# Shaping a minibinder for an ABM domain-containing protein

The target, an ABM domain-containing protein from the Bacteroidota/Chlorobiota group: MKTNLLIGIICLALFTTKTYAQTAIVNSQTEAKKSETMKQIFIDKFIVPKKSKQEFLERVHINRNFIKHLNGFIKDEAYERTDENGNLIYMTIAVWENETVLKKAKETVQAEYKKEGFNISEMFERLNIVMDRNIYKEAEKP

The starting binder, 71 residues long: SSERTRAIVRRLRSAALEVLYWNPPGGSSSSSASSAAAARFRAFLERRGKRVEDLDDDEILEGARLFAALL

Here is the predicted structure of the unmutated complex.
Amino acid sequence: MKTNLLIGIICLALFTTKTYAQTAIVNSQTEAKKSETMKQIFIDKFIVPKKSKQEFLERVHINRNFIKHLNGFIKDEAYERTDENGNLIYMTIAVWENETVLKKAKETVQAEYKKEGFNISEMFERLNIVMDRNIYKEAEKP
Amino acid sequence: SSERTRAIVRRLRSAALEVLYWNPPGGSSSSSASSAAAARFRAFLERRGKRVEDLDDDEILEGARLFAALL
Repeated sequence: MKTNLLIGIICLALFTTKTYAQTAIVNSQTEAKKSETMKQIFIDKFIVPKKSKQEFLERVHINRNFIKHLNGFIKDEAYERTDENGNLIYMTIAVWENETVLKKAKETVQAEYKKEGFNISEMFERLNIVMDRNIYKEAEKP
Repeated sequence: SSERTRAIVRRLRSAALEVLYWNPPGGSSSSSASSAAAARFRAFLERRGKRVEDLDDDEILEGARLFAALL
């Protein structure tokens, strides 16, 4: 039986009757709304052993074809090279319209994996694939 | 050490990788329980300067507490 040992943090309540406090609340809400509307850019880098290349590419093509049909998908791009040891270095960039559609897309992909009985982490461990995944926002244009 | 302990550690390592895979850094300003767990586990990795693959069995057992509620 697991026990949650997280210590609760007690914060002093601040009175929000001042105009300054109300301004801070509005600014925080504005920043949160701005963040929710920004494109979400997934950049994944995979290091794939030579012997794992075929199975990796088969799965990644299935996944890329699947996400193209999801609401809020904008585009993806994929790039590759071979390193000095014969490993496939594979990079994908997937762009989503906003946080809300990304969250729904994640749920849809997770449900599809569950339906298939597919476990992506098991595959990466078995095939010795290293992945680095990060979400970016569009940088300010010059 | 025992084969049962090694099997448990393998499952926990896989679970950690799942949590990280679905909750990458840079994500939503709204957090879910799994996003919060992923962030705590990343901080755990960062403090040690290690990837999940580099953690020993005791470190995996220690770190698993940070996402155990999701299991």

On the binder's first helix, Leu17 and Glu18 meet target Ser121, Tyr21 rests against target Ile120, Phe124, Met131 and Arg133, and Trp22 lies along the target helix bearing Lys106. The following loop pairs with a target strand at Ile135. All structures and binding changes here are computed predictions, not observations. Each round mutates the parent, the best design so far.

## The first helix and its supporting scaffold

What does A69D do in the third helix?

Result: Predicted binding is essentially unchanged, and the parent stays. Neither alanine nor aspartate holds a target contact, which probably explains the tolerance.

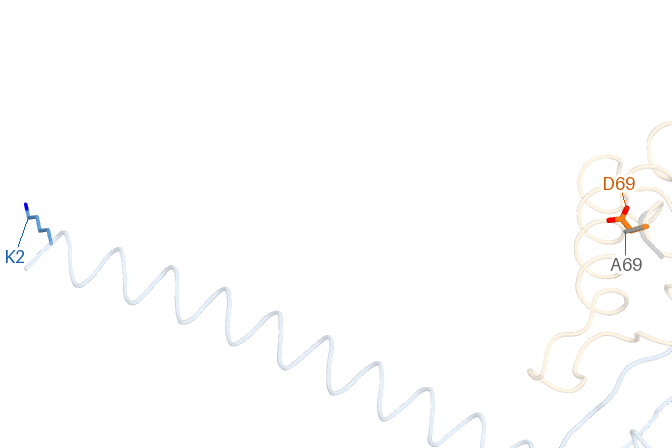
A69D near target Lys2, with the old side chain gray, the new one orange and the target blue. Each close-up shows one of several predicted models, with close polar atoms joined by dashes; the text counts only contacts that most of the models share.

What follows from L17T/P24W, in the first helix and the loop beyond?

Result: A large predicted loss. In the parent, Leu17 lies against target Ser121 and Glu125, and Pro24 against target Phe42, Arg133 and Ile135; the variant cannot be placed reliably. Threonine offers less nonpolar surface, and tryptophan replaces a compact, rigid ring, so either could be responsible.

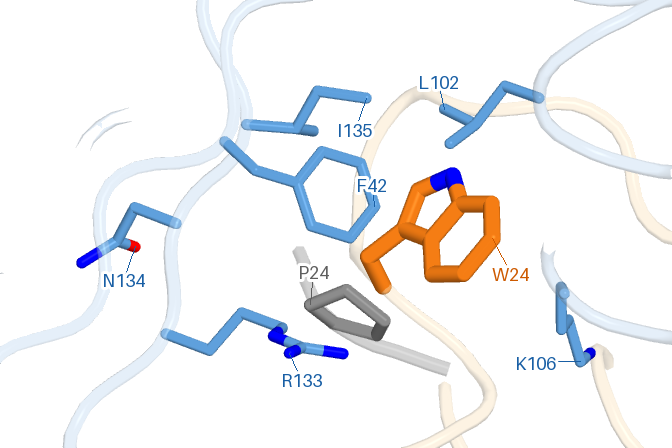
P24W with target Phe42, Arg133 and Ile135.

How does E18Q/W22I/S30Y fare in the same helix and loop?

Result: Predicted affinity falls sharply. The parent's Glu18 hydrogen-bonds to target Ser121, Trp22 covers target Lys106, Val109, Gln110 and Tyr113, and Ser30 has no lasting partner. No dependable pose emerges for the variant. Losing the broad indole is a plausible cause, though not an isolated one.

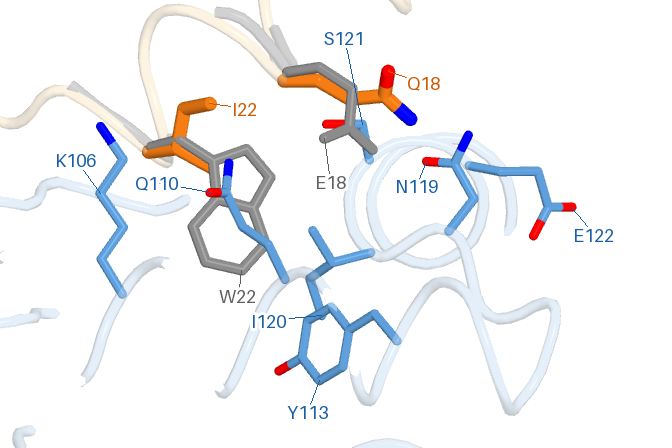
W22I and E18Q overlaid on the parent's pose, with target Lys106, Tyr113 and Ser121.

What happens when E53Q removes a charge from a later loop?

Result: Predicted binding is improved, and this becomes the parent. Glu53 has no stable contact, whereas Gln53 brushes target Ile129 and Val130. A neutral amide may suit these nonpolar neighbors better. Elsewhere, binder Ser14 gains a hydrogen bond to target Ser121, while binder Glu18 loses its backbone hydrogen bond with that residue.

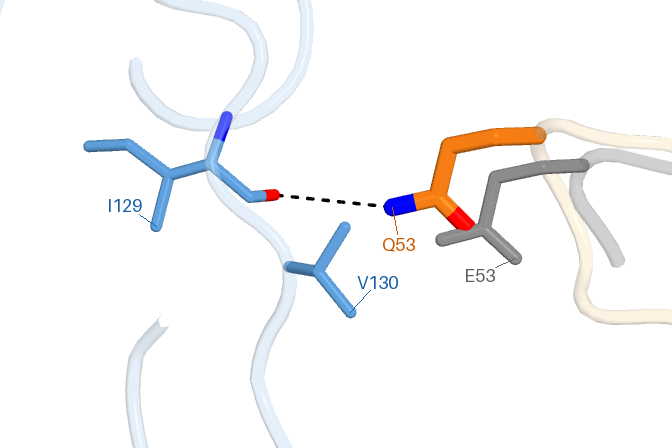
E53Q beside target Ile129 and Val130.

## The aromatic pair and the loops

What comes of Y21F/W22L at the end of the first helix?

Result: The calculation strongly disfavors it. The parent's Tyr21 hydrogen-bonds to target Tyr113, and Trp22 spreads over the same target helix; the variant finds no convincing placement. Both replacements are hydrophobic, suggesting that the hydroxyl, the indole's breadth or both matter beyond greasiness.

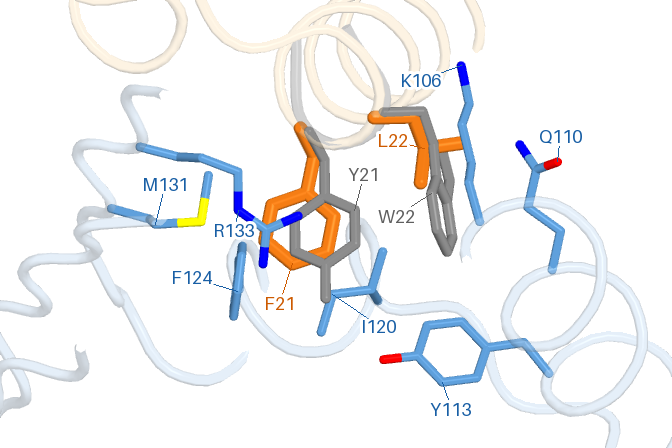
Y21F and W22L overlaid on the parent's pose, with target Lys106, Tyr113 and Phe124.

And P25V/S29Q, in the adjoining loop?

Result: Predicted binding is reduced. Val25 keeps proline's backbone hydrogen bond with target Ile135, but Gln29 loses serine's light touch on target Ser35 and Glu99, and binder Glu18 stops resting on target Ser121. Proline may help by holding the loop in shape, although the mutations cannot be separated.

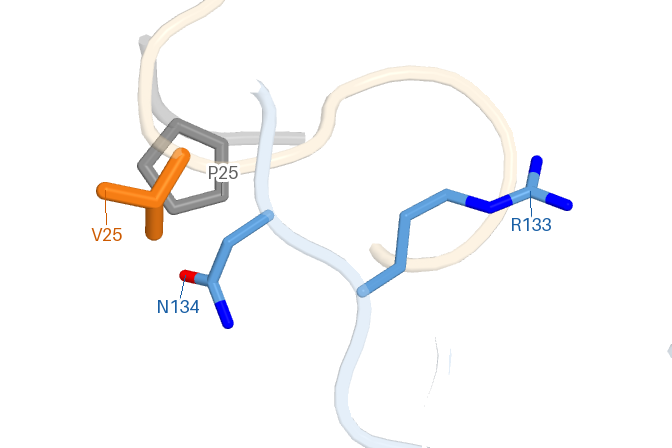
P25V with target Arg133 and Asn134.

Where does R11E/Y21V/G27S, spanning helix and loop, lead?

Result: To a predicted loss. Val21 still meets target Ile120, Phe124 and Met131, but lacks tyrosine's hydrogen bond to Tyr113 and its packing against Arg133, presumably for want of reach. Of glycine's glancing contacts, Ser27 retains only target Glu99. Position 11 engages nothing steadily in either form.

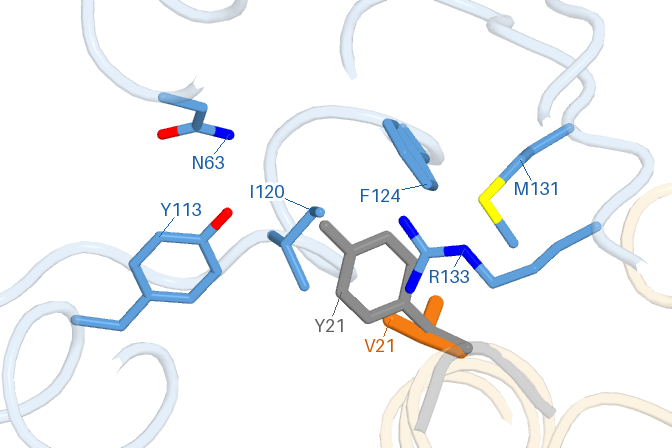
Y21V among target Tyr113, Ile120, Phe124, Met131 and Arg133.

What about N23F/A33P/R51S, in two loops and the second helix?

Result: Predicted affinity rises, and all three are carried forward. Phe23 grazes target Lys106 as asparagine does, Ser51 keeps arginine's contact with target Val130, and position 33 remains unengaged. Binder Tyr21 now also leans on target Tyr113, hinting at a better-seated helix, but no single mutation can take the credit.

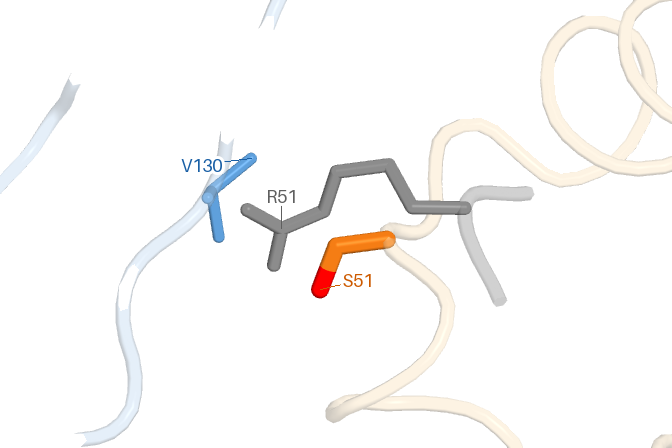
R51S beside target Val130.

## Along the helices

What does R11E/V19L do within the first helix?

Result: It gives a predicted gain and becomes the parent. Neither position has a steady target contact before or after, so contacts do not explain the gain.

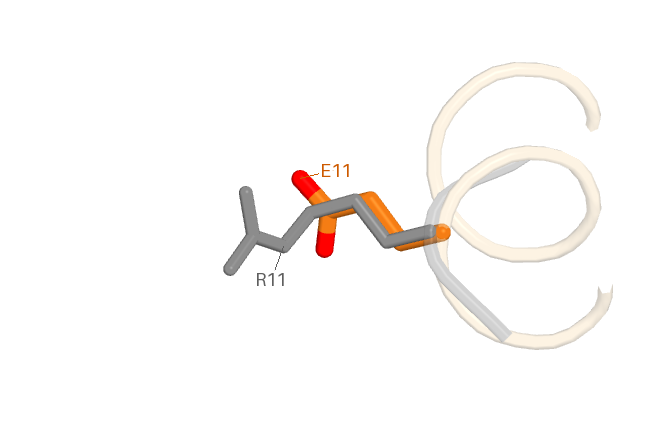
R11E, with no target residue close enough to draw.

How does R13F fare on that same helix?

Result: It is predicted to be severely damaging. Arg13 lies against target Glu125 and forms a salt bridge with it, while the Phe13 variant has no trustworthy pose. This lone mutation shows that the position matters, probably because an uncharged ring cannot replace the ion pair.

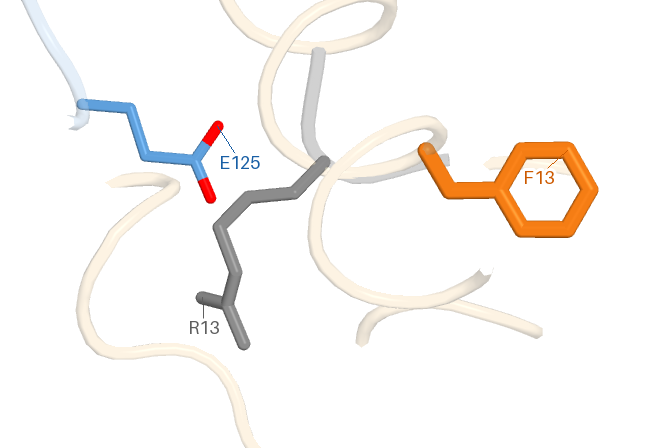
R13F overlaid on the parent's pose, with target Glu125.

What follows from Y21V/S34A, in the first and second helices?

Result: Predicted affinity falls. Val21 again gives up the hydrogen bond to target Tyr113, along with packing against it and Arg133. The binder shifts, its Gln53 bonds to the backbone of target Phe124, and the previously unengaged position 34 skims target Tyr20, Ala21 and Ala24. Two losses sharing Y21V point toward the missing tyrosine without isolating it.

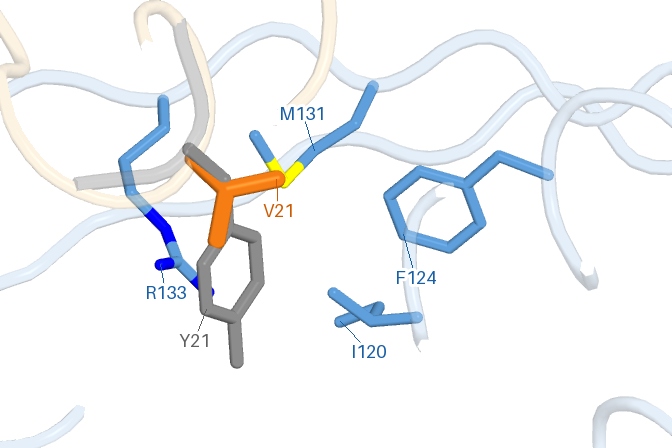
Y21V with target Ile120, Phe124, Met131 and Arg133, the parent overlaid on the new pose.

What does the added bulk of A68L do in the third helix?

Result: It is predicted to be tolerated, and the parent is retained. Neither side chain settles against the target, so the extra carbons seem to have nothing to grip there.

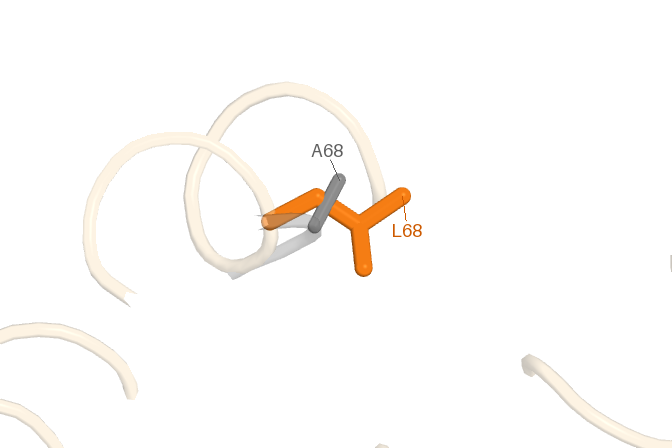
A68L, with no target residue in drawing range.

And the charge reversal R4E, early in the first helix?

Result: Predicted binding stays about level, so the parent stands. Unlike Arg13, Arg4 has no regular partner on the target, and neither does Glu4. Where a charge sits appears to matter more than the binder's net charge.

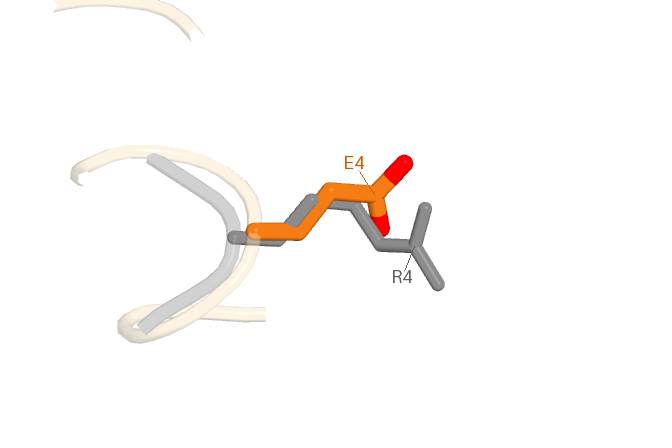
R4E, with no target residue near enough to show.

## The contact face and the strand-pairing loop

What happens with L17Q/G27D, in the first helix and its loop?

Result: Predicted binding is greatly reduced. Gln17 keeps leucine's contact with target Ser121 but not Glu125. Asp27 trades glycine's faint contacts for a salt bridge with target Lys106, while binder Trp22 loses its packing on that lysine and binder Ser28 gains a hydrogen bond to target Glu99. The aspartate may draw the lysine away from the indole: a new salt bridge need not mean a net gain.

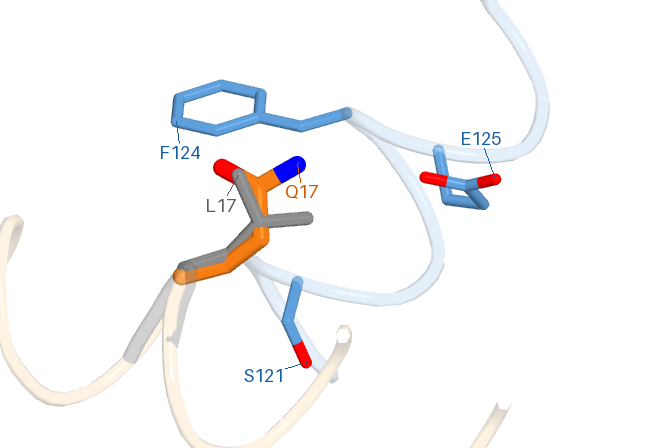
L17Q with target Ser121, Phe124 and Glu125.

How does the first helix take S14Q/Y21D?

Result: The predicted loss is large. In the parent, Ser14 hydrogen-bonds to target Ser121 and Tyr21 occupies a largely nonpolar patch; the variant's placement is uncertain. Burying a short, charged aspartate there is probably costly, and glutamine may be too long to copy serine's bond.

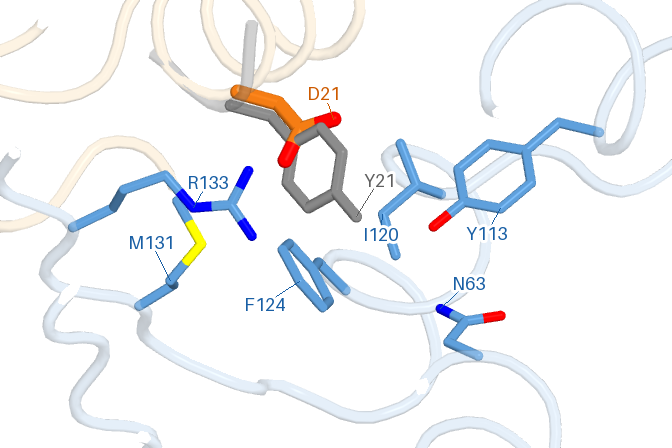
Y21D overlaid on the parent's pose, with target Tyr113, Ile120, Phe124 and Met131.

What comes of F23L/G26N within the loop?

Result: The pair is disfavored by the calculation. Position 23 still grazes target Lys106, but Asn26 rests on target Ile135 in place of glycine's backbone hydrogen bond to Lys137. The pose moves: binder Pro25 leaves target Asn134 and binder Ser29 loses a backbone bond with target Glu99, although binder Gln53 gains a bond to target Phe124's backbone. The loop may need glycine's conformational freedom.

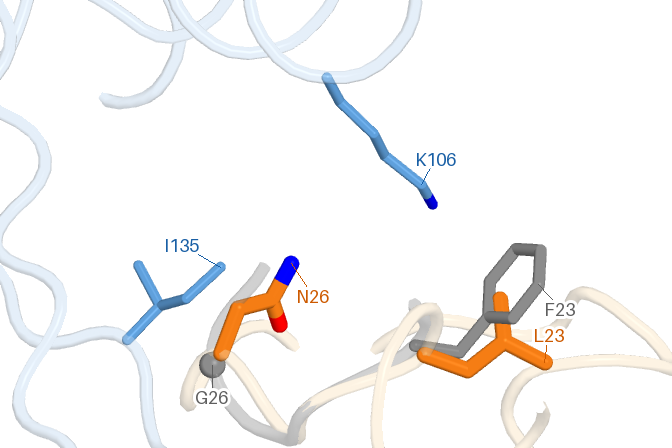
G26N and F23L with target Lys106 and Ile135.

What if P24R/G27D puts two charges into that loop?

Result: Predicted affinity falls steeply. Arg24 loses proline's contact with target Ile135 and brings a positive charge close to target Arg133, which likely repels it. Asp27 now lies against Ile135. The binder shifts, its Ser14 switches from target Ser121 to Asn119, and its Tyr21 loses the hydrogen bond to target Tyr113. Either mutation may contribute.

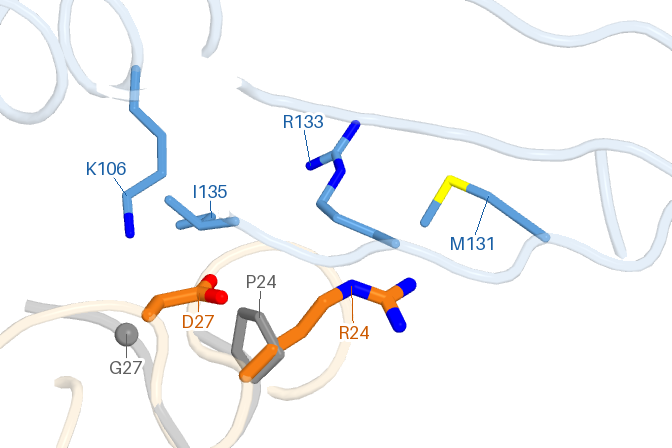
P24R and G27D with target Arg133 and Ile135, the parent overlaid on the new pose.

What does S29D do farther along the loop?

Result: Predicted binding is about the same, and the parent is kept. Ser29 hydrogen-bonds to target Glu99, whereas Asp29 holds no contact. Binder Ser28 moves against Glu99 and may compensate, or the original bonds may be worth little.

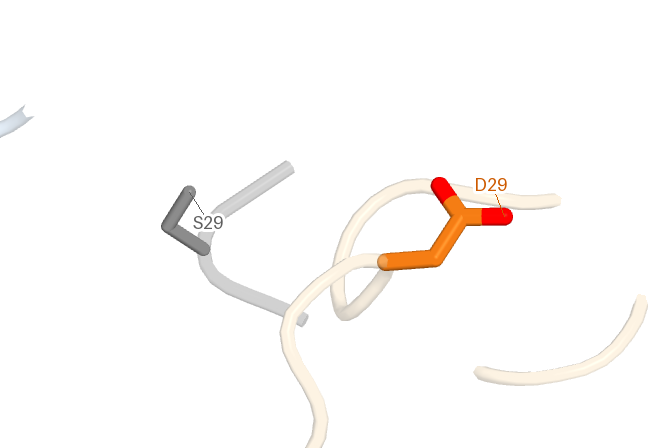
S29D, the parent overlaid on the new pose, with no target residue close enough to draw.

## The whole interface

The best design carries R11E/V19L/N23F/A33P/R51S/E53Q, with a large predicted gain over the start and a confidently modelled interface.

Its sequence: SSERTRAIVRELRSAALELLYWFPPGGSSSSSPSSAAAARFRAFLERRGKSVQDLDDDEILEGARLFAALL

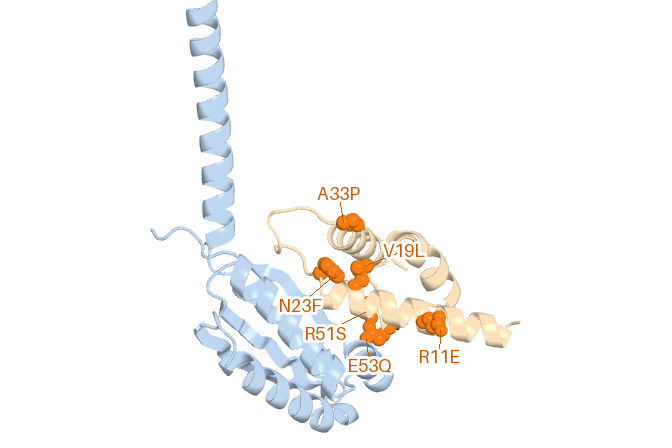
The final complex, with the target pale blue, the binder pale orange and side chains that differ from the start as orange spheres.

What does this target want from a binder? The predictions favor two large aromatics at the center: Tyr21, covering target Ile120, Phe124, Met131 and Arg133 while hydrogen-bonding to Tyr113, and Trp22, spanning target Lys106, Val109, Gln110 and Tyr113. Along the same binder helix, they favor positive Arg13 opposite target Glu125, nonpolar Leu17, and hydrogen-bonding Ser14 and Glu18 around target Ser121. Of these, only Arg13 is tested alone.

In the binder's loop, they favor compact Pro24, Pro25 and Gly26, which follow the target from Arg133 to Lys137. At the edge, Ser51 rests on target Val130, and neutral Gln53, bonding to the backbone of target Ile129, is preferred to glutamate. Binder positions 4, 29, 68 and 69 tolerate the mutations tried.

The calculation disfavors variants that shrink the aromatics, remove Arg13, make position 17 polar, or bring bulk or charge into positions 24 to 27. Every predicted gain comes from changes around the central contacts that leave those side chains in place.